Editing an antibody against a phosphopantetheine-binding protein

The starting design is an antibody Fv that sits against the helices and loops of a phosphopantetheine-binding protein from Actinomycetes. Every structure and outcome here is computed, and none is measured.

Target: MNREQTVEHIRVALSKVLDREIAQLSEDVRLVEDLSLDSTSVIELLMALEDIMGVELDVEDLQPEVFETVASLADYLVT

Starting design: VH: EVQLVESGGGLVQPGGSLRLSCAASGFTSRTDQAHWVRQAPGKGLEWVASIFALLDMTYYADSVKGRFTISADTSKNTAYLQMNSLRAEDTAVYYCARVVSYLAFEYWGQGTLVTVSS VL: DIQMTQSPSSLSASVGDRVTITCRASQSIRDHLAWYQQKPGKAPKLLIYSADNLESGVPSRFSGSRSGTDFTLTISSLQPEDFATYYCQQYNSEPYTFGQGTKVEIK

In silico complex, binder last:
């Protein structure tokens, strides 16, 4: 899966979790600070990404840095 | 079998402090959330505080902000509630609840009684 | 804050009755609503999550439904062990708020 497709999946998942249309999503957007995600929304974001991508994420290797920005989340998902 | 055990309740005077613990066994997850919910005698349920330890995200009801602090020690699978500046209206059974799979409060402890009285 | 208005506050019913409890959210909570059962001196027990999903081990006589911001817990045929207090709770956003409870008593 290429990075452009991964960022698009993140945009779709965030639109669902925030219950609003996100027309464009910069990779430097900070997930918590800029989008005001709470803990429930972070968990829902992971669940939505699993559904969209058709995969199960290994949450036991998650690190906090994964959720810093759209870029860091995309980096985690590509690998 | 999942078990949550609260401890640390007791009788304390107004202005005093207590520290509650919630030890969990039978599950581990990096994405679990711990919650404290209280119930005053004869009253309904009131959410108090939550922590998502992975990102160190904490949340508090307005009634306890500045007085209560939630924390977690993931190596011990234990959540804590430090209660300072206690008031009579803080008298309640304090339940620990955990969210593991569904975002709803799936697991509950037995509760620990906190009584704030002169 | 999201207010959860639960009704009735109490009801009396006989074994075998169909019981319906409603809960209204003051704003959209999507399907992020749970129902809990609590018996005297015991911790709450999760019955329903995501508005209409039955928790494992909960009898099939319990069901939940949603219409917009209106949510309903139904007990199709009340049993002796179902006399308890029931709470709805939203977990859509902090603060996570509970309804005030519905006490189901034996008639």
């Amino acid at each position: 899966m290429n990075r452009e497709q991964t960022v698009e999946h993140i945009r779709v998942a965030l639109s669902k979790v925030l219950d609003r249309e996100i027309a464009q999503l910069s990779e430097d957007v900070r997930l918590v600070e800029d989008l005001s995600l709470d803990s429930t929304s972070v968990i829902e974001l992971l669940m939505a990404l699993e559904d969209i991508m058709g995969v199960e994420l290994d949450v036991e290797d998650l690190q906090p840095e994964v959720f810093e920005t759209v870029a860091s989340l995309a980096d985690y998902l590509v690998t | 079998e999942v078990q949550l055990v609260e401890s640390g309740g007791g009788l304390v005077q107004p202005g005093g402090s207590l520290r509650l613990s919630c030890a969990a066994s039978g599950f581990t997850s990096r994405t679990d959330q711990a919650h404290w919910v209280r119930q005053a005698p004869g009253k309904g349920l009131e959410w108090v505080a939550s922590i998502f330890a992975l990102l160190d995200m904490t949340y508090y009801a307005d009634s306890v902000k500045g007085r209560f602090t939630i924390s977690a020690d993931t190596s011990k699978n234990t959540a804590y509630l430090q209660m300072n500046s206690l008031r009579a209206e803080d008298t309640a059974v304090y339940y620990c609840a955990r969210v593991v799979s569904y975002l709803a409060f799936e697991y509950w402890g037995q509760g620990t009684l906190v009584t704030v009285s002169s | 804050d999201i207010q959860m208005t639960q009704s009735p506050s109490s009801l009396s019913a006989s074994v075998g009755d169909r019981v319906t409890i409603t809960c209204r959210a003051s704003q959209s909570i999507r399907d992020h609503l749970a129902w809990y059962q609590q018996k005297p001196g015991k911790a709450p027990k999760l019955l329903i999550y995501s508005a209409d999903n039955l928790e494992s081990g909960v009898p099939s006589r319990f069901s939940g439904s949603r219409s917009g911001t209106d949510f309903t817990l139904t007990i199709s045929s009340l049993q002796p062990e179902d006399f308890a207090t029931y709470y709805c709770q939203q977990y859509n956003s902090e603060p996570y708020t509970f309804g005030q409870g519905t006490k189901v008593e034996i008639k």

The prefixes H: and L: mark the heavy and light chains, each numbered sequentially, and target residues have no prefix. In CDR-H2, H:F52, H:L54 and H:L55 cover a largely hydrophobic patch that includes V42, I43, L62, P64 and F67, while H:M57 and H:Y59 lie against D38 and S39. H:Q33 hydrogen-bonds to S39, and H:L103 rests on T40, I43 and E44. From the light chain, L:R30 and L:H32 hold E44, L:Y96 hydrogen-bonds to T40, and L:E94 sits near D38. Each round edits the incumbent, the best design so far.

What does L to E at position H:54 do?

Prediction: The variant is expected to be a weaker binder. The leucine lies against L62, whereas the glutamate meets V59 instead, and H:Y59 loses its hydrogen bond to the S39 backbone. A few contacts form elsewhere, but a charge probably suits this greasy patch poorly.

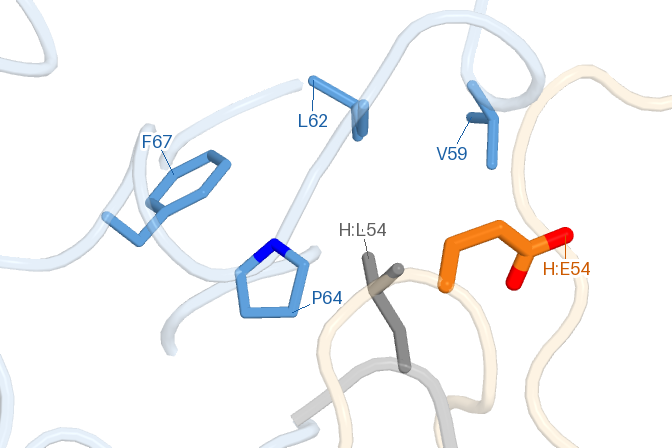
L to E at H:54 beside V59, L62, P64 and F67, with the old side chain gray, the new one orange and the target's residues blue. Dashes in these pictures mark polar contacts in a single prediction; some don't hold up in repeat predictions, and the text doesn't count them.

How about L to N at H:54, L to F at H:55 and Y to F at L:91?

Prediction: By the model, this design is far less likely to bind. H:N54 keeps L62 and bonds to the V59 backbone, H:F55 trades V42 for L62, and L:F91 settles closer to T40. Although L:E94 gains a hydrogen bond to S39, H:Q33 and H:Y59 lose theirs. That may be the cost, but no single edit can be blamed.

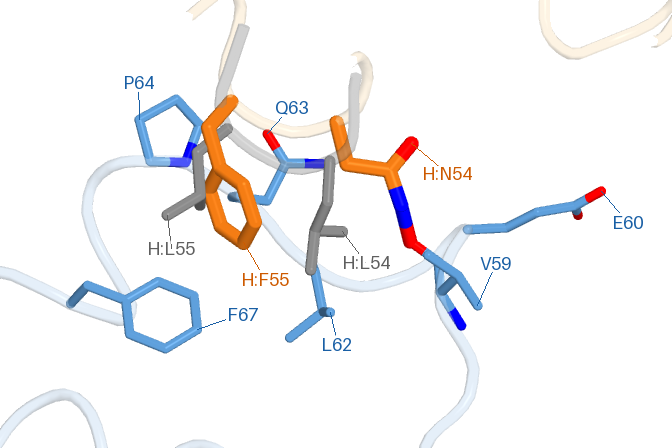
L to N at H:54 and L to F at H:55 near V59, L62, P64 and F67, with the old binder laid onto the new pose.

Does T to M at position H:28, in CDR-H1, matter?

Prediction: The design is about as likely to bind as before, by the model. Neither side chain makes lasting contact with the target, and the incumbent stays.

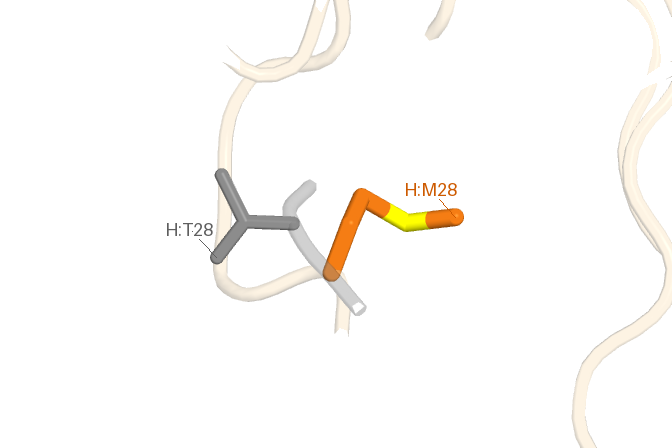
T to M at H:28, with no target residue close enough to draw.

What follows from S to D at H:29, Q to I at H:33 and L to F at H:103?

Prediction: A weaker binder is expected. H:29 stays clear of the target, and H:F103 adds M47 to the leucine's contacts. H:I33 still touches S39 and I43, but its hydrocarbon side chain cannot hydrogen-bond. The lost bond to S39 is a plausible cause, though untested alone.

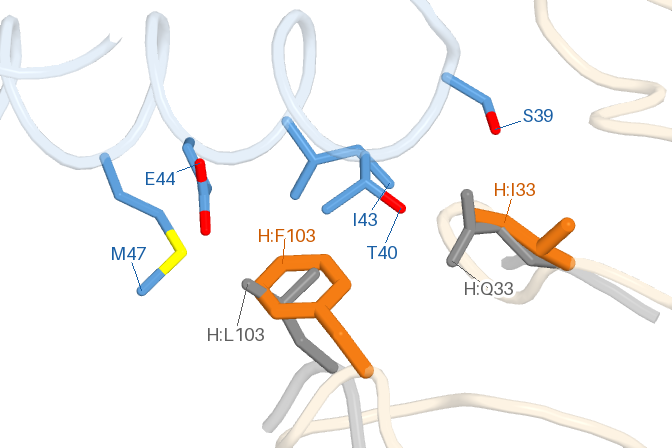
Q to I at H:33 and L to F at H:103 near S39, T40, I43, E44 and M47.

And L to G at position H:54?

Prediction: This variant is expected to be a much weaker binder. The model cannot place it reliably on the target. Glycine removes the side chain that covers L62 and loosens the backbone. Together with the glutamate result, this suggests a need for nonpolar bulk here.

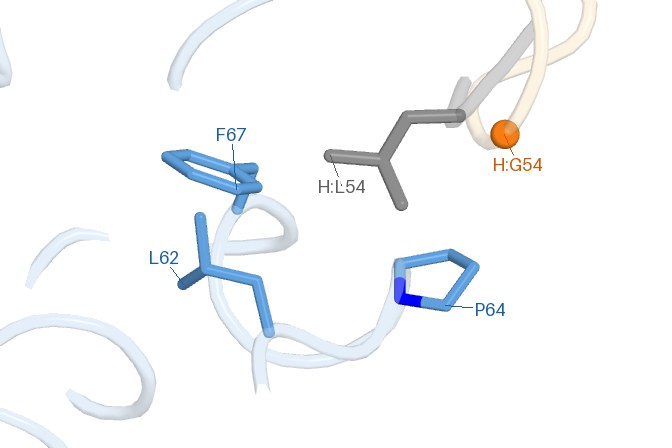
L to G at H:54 near L62, P64 and F67, with the variant laid onto the earlier pose.

What comes of Q to L at H:33, L to P at H:55 and L to Q at H:103?

Prediction: Binding is far less likely, by the model, and no dependable pose emerges. The edits remove a hydrogen-bond partner for S39, put a rigid proline where leucine meets V42, P64 and F67, and make the residue over I43 polar. Any of these could contribute.

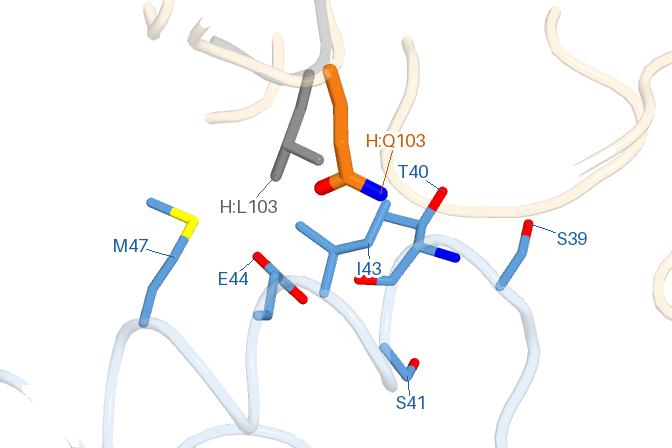
L to Q at H:103 near T40, I43, E44 and M47, with the variant laid onto the earlier pose.

How does the design fare with L to D at H:54 and L to K at H:103?

Prediction: It is expected to be a far weaker binder, and its placement is uncertain. Lysine could in principle pair with E44, but both edits bring charge to where leucines cover hydrophobic residues, L62 and I43. Burying those charges is probably costly.

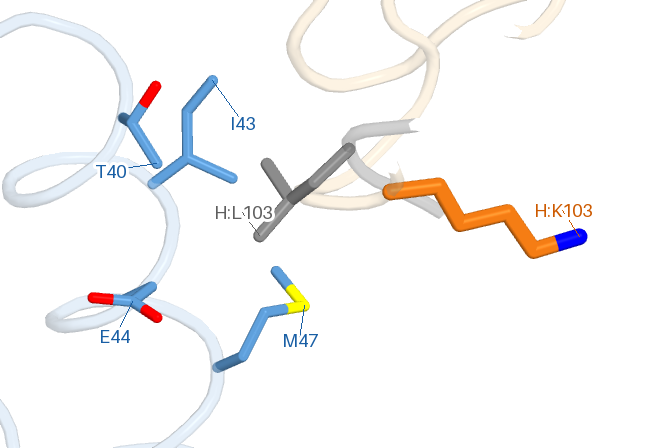
L to K at H:103 beside T40, I43, E44 and M47.

What about L to E at H:54, L to M at H:55 and R to W at L:30?

Prediction: The model makes this variant much less likely to bind and finds no convincing pose. H:E54 is already unfavorable alone, and tryptophan cannot keep the arginine's salt bridge to E44. The methionine's share cannot be separated out.

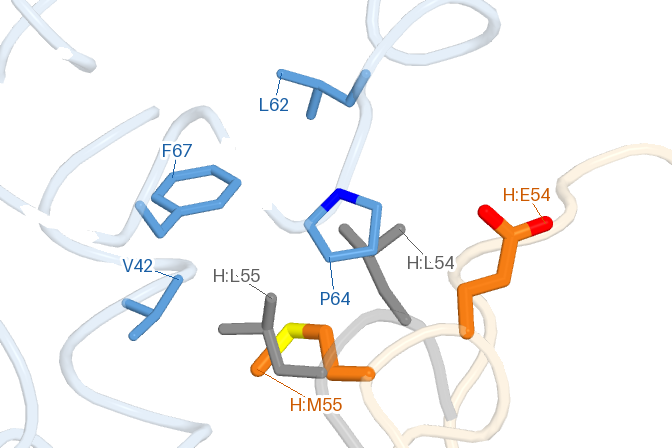
L to E at H:54 and L to M at H:55 near V42, L62, P64 and F67, with the variant laid onto the earlier pose.

What happens with R to K at H:30, V to T at H:100 and S to E at H:101?

Prediction: A stronger binder is expected, and it becomes the incumbent with all three edits. Where the arginine only grazes V59, H:K30 lies against it, forms salt bridges with E50 and E56, and bonds to the L57 backbone. H:T100 stays off the target, and H:E101 just brushes M47. Elsewhere, L:E94 gains hydrogen bonds to D38 and S39, while H:L103 leaves T40. The lysine's fit to an acidic surface is a tempting explanation, but the edits arrive together.

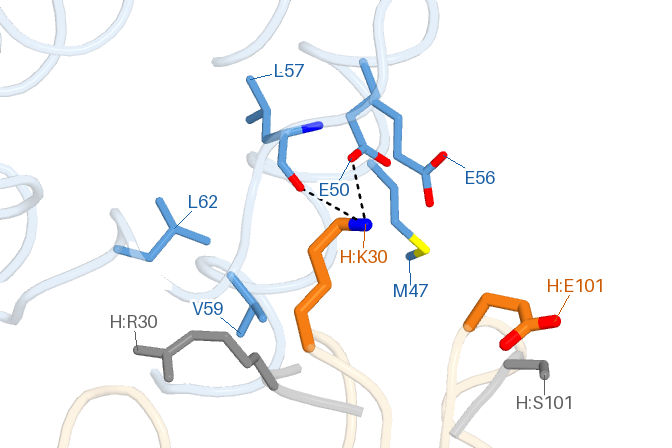
R to K at H:30 and S to E at H:101 near M47, E50, E56, L57 and V59, with the old binder laid onto the new pose.

What is the effect of E to Y at position L:94, in CDR-L3?

Prediction: By the model, the design is more likely to bind, so the edit is carried forward. The glutamate makes hydrogen bonds but holds its negative charge near that of D38. Tyrosine rests against D38 and still bonds to S39, presumably relieving the repulsion. Meanwhile H:K30 shifts from E50, L57 and V59 toward E60 and the L62 backbone, and H:T31 meets V59.

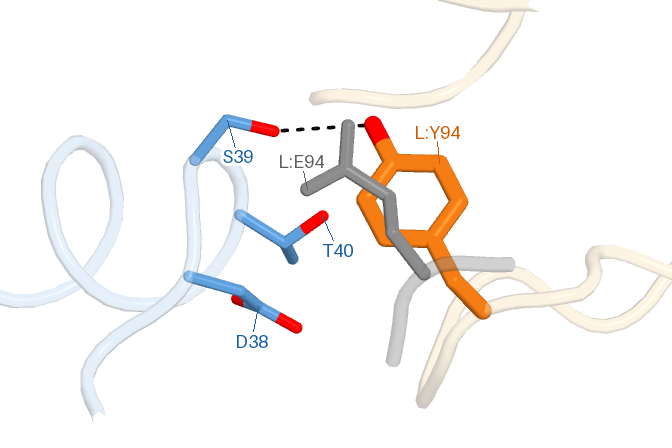
E to Y at L:94 beside D38, S39 and T40.

Does T to L at position H:31 change things?

Prediction: It is expected to be about an equally strong binder, so the threonine stays. Leucine keeps V59 and exchanges I43 for L46, apparently an even trade of hydrophobic neighbors.

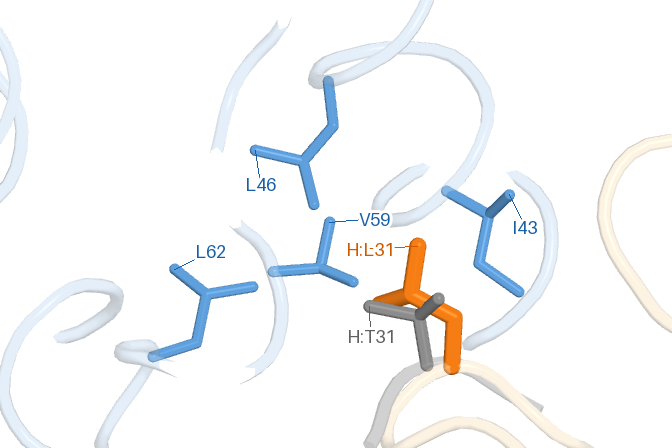
T to L at H:31 among I43, L46, V59 and L62.

Where do Y to K at H:102 and Y to W at L:96 lead?

Prediction: The result is expected to be a stronger binder, and both edits join the incumbent. H:102 has no lasting target contact before or after. L:W96 gives up the tyrosine's hydrogen bond to T40 and only skims that residue, and H:Q33 fits less closely against S39. The contacts do not explain the gain.

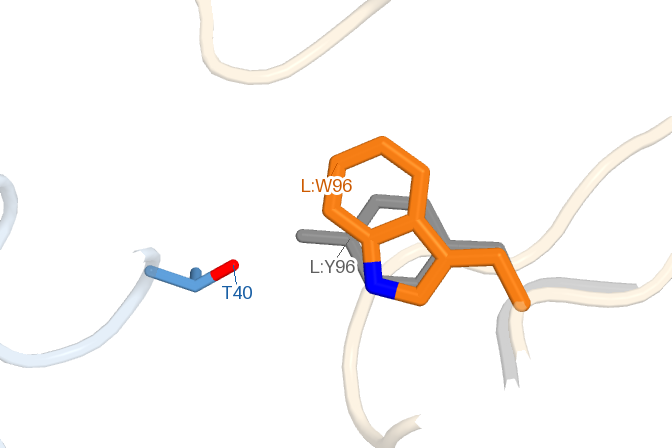
Y to W at L:96 next to T40.

What if K to R at H:30 is paired with Y to E at L:94?

Prediction: This design is far less likely to bind, by the model. Both edits restore starting residues. H:R30 keeps the bond to the L62 backbone but loses the lysine's hold on E60. L:E94 loses the bond to S39 and brings negative charge back toward D38. The result fits the earlier preference for tyrosine, though the arginine's part is not isolated.

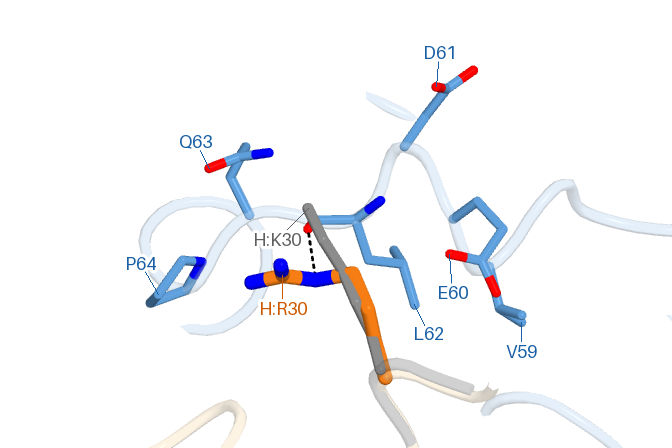
K to R at H:30 near V59, E60, D61 and L62.

How do L to I at H:55 and Y to L at L:94 play out?

Prediction: A much weaker binder is expected, with no trustworthy pose. Isoleucine branches nearer the backbone and may fit V42, P64 and F67 less well, while L:L94 has no hydroxyl to offer S39. Either edit could be responsible.

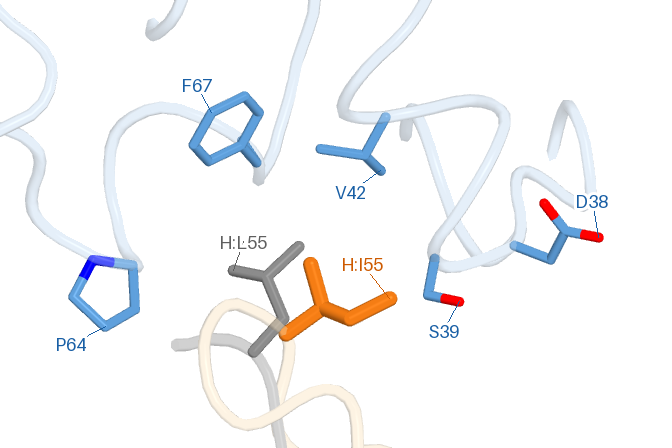
L to I at H:55 near V42, P64 and F67, with the variant laid onto the earlier pose.

And T to K at position H:31?

Prediction: The variant is less likely to bind, by the model. Like leucine, lysine exchanges I43 for L46, and it adds a salt bridge to E50. Its neighbor H:K30 gains a salt bridge to E60 but loses hydrogen bonds to the backbone of E60 and L62. That disturbance, or charge among hydrophobic residues, may outweigh the new pairings.

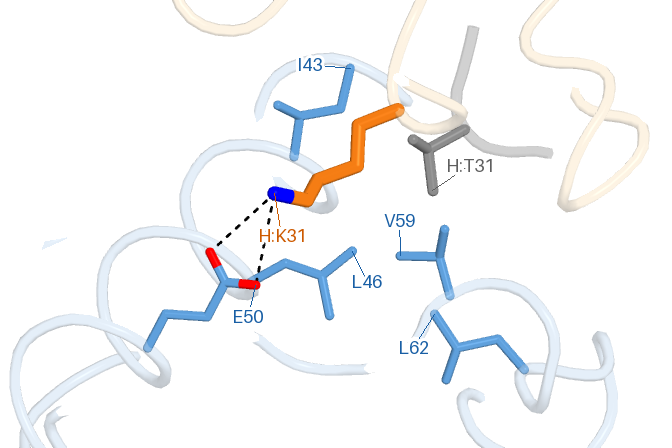
T to K at H:31 near I43, L46, E50, V59 and L62.

The best design overall is the incumbent from round 12, carrying H:K30, H:T100, H:E101, H:K102, L:Y94 and L:W96. It is expected to be a far stronger binder than the start, and its interface is modelled with confidence.

Final design: VH: EVQLVESGGGLVQPGGSLRLSCAASGFTSKTDQAHWVRQAPGKGLEWVASIFALLDMTYYADSVKGRFTISADTSKNTAYLQMNSLRAEDTAVYYCARVTEKLAFEYWGQGTLVTVSS VL: DIQMTQSPSSLSASVGDRVTITCRASQSIRDHLAWYQQKPGKAPKLLIYSADNLESGVPSRFSGSRSGTDFTLTISSLQPEDFATYYCQQYNSYPWTFGQGTKVEIK

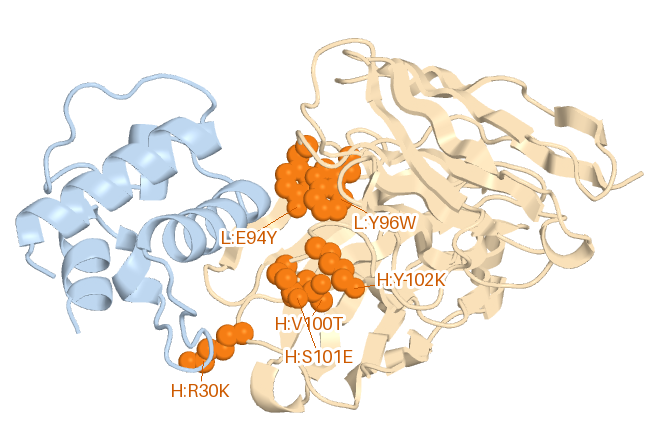
The final complex, with the target pale blue, the binder pale orange and the side chains that differ from the start as orange spheres.

What does this target want from a binder? The predictions favor hydrophobic cover for V42, I43, L62, P64 and F67, supplied by H:F52 and leucines at H:54, H:55 and H:103. The evidence is most direct at H:54, since the other two leucines change only alongside further edits. Around D38 and S39, the favored design keeps H:M57 for packing and H:Q33, H:Y59 and L:Y94 for hydrogen bonds. It also has L:R30 and L:H32 facing E44, H:S29 and H:K30 bonding to the E60 loop, and an uncharged residue at H:31.

The predictions argue against charge or glycine at H:54, a negative charge beside D38, and edits that cost hydrogen bonds to S39. They also caution that an added salt bridge need not help when neighboring contacts give way.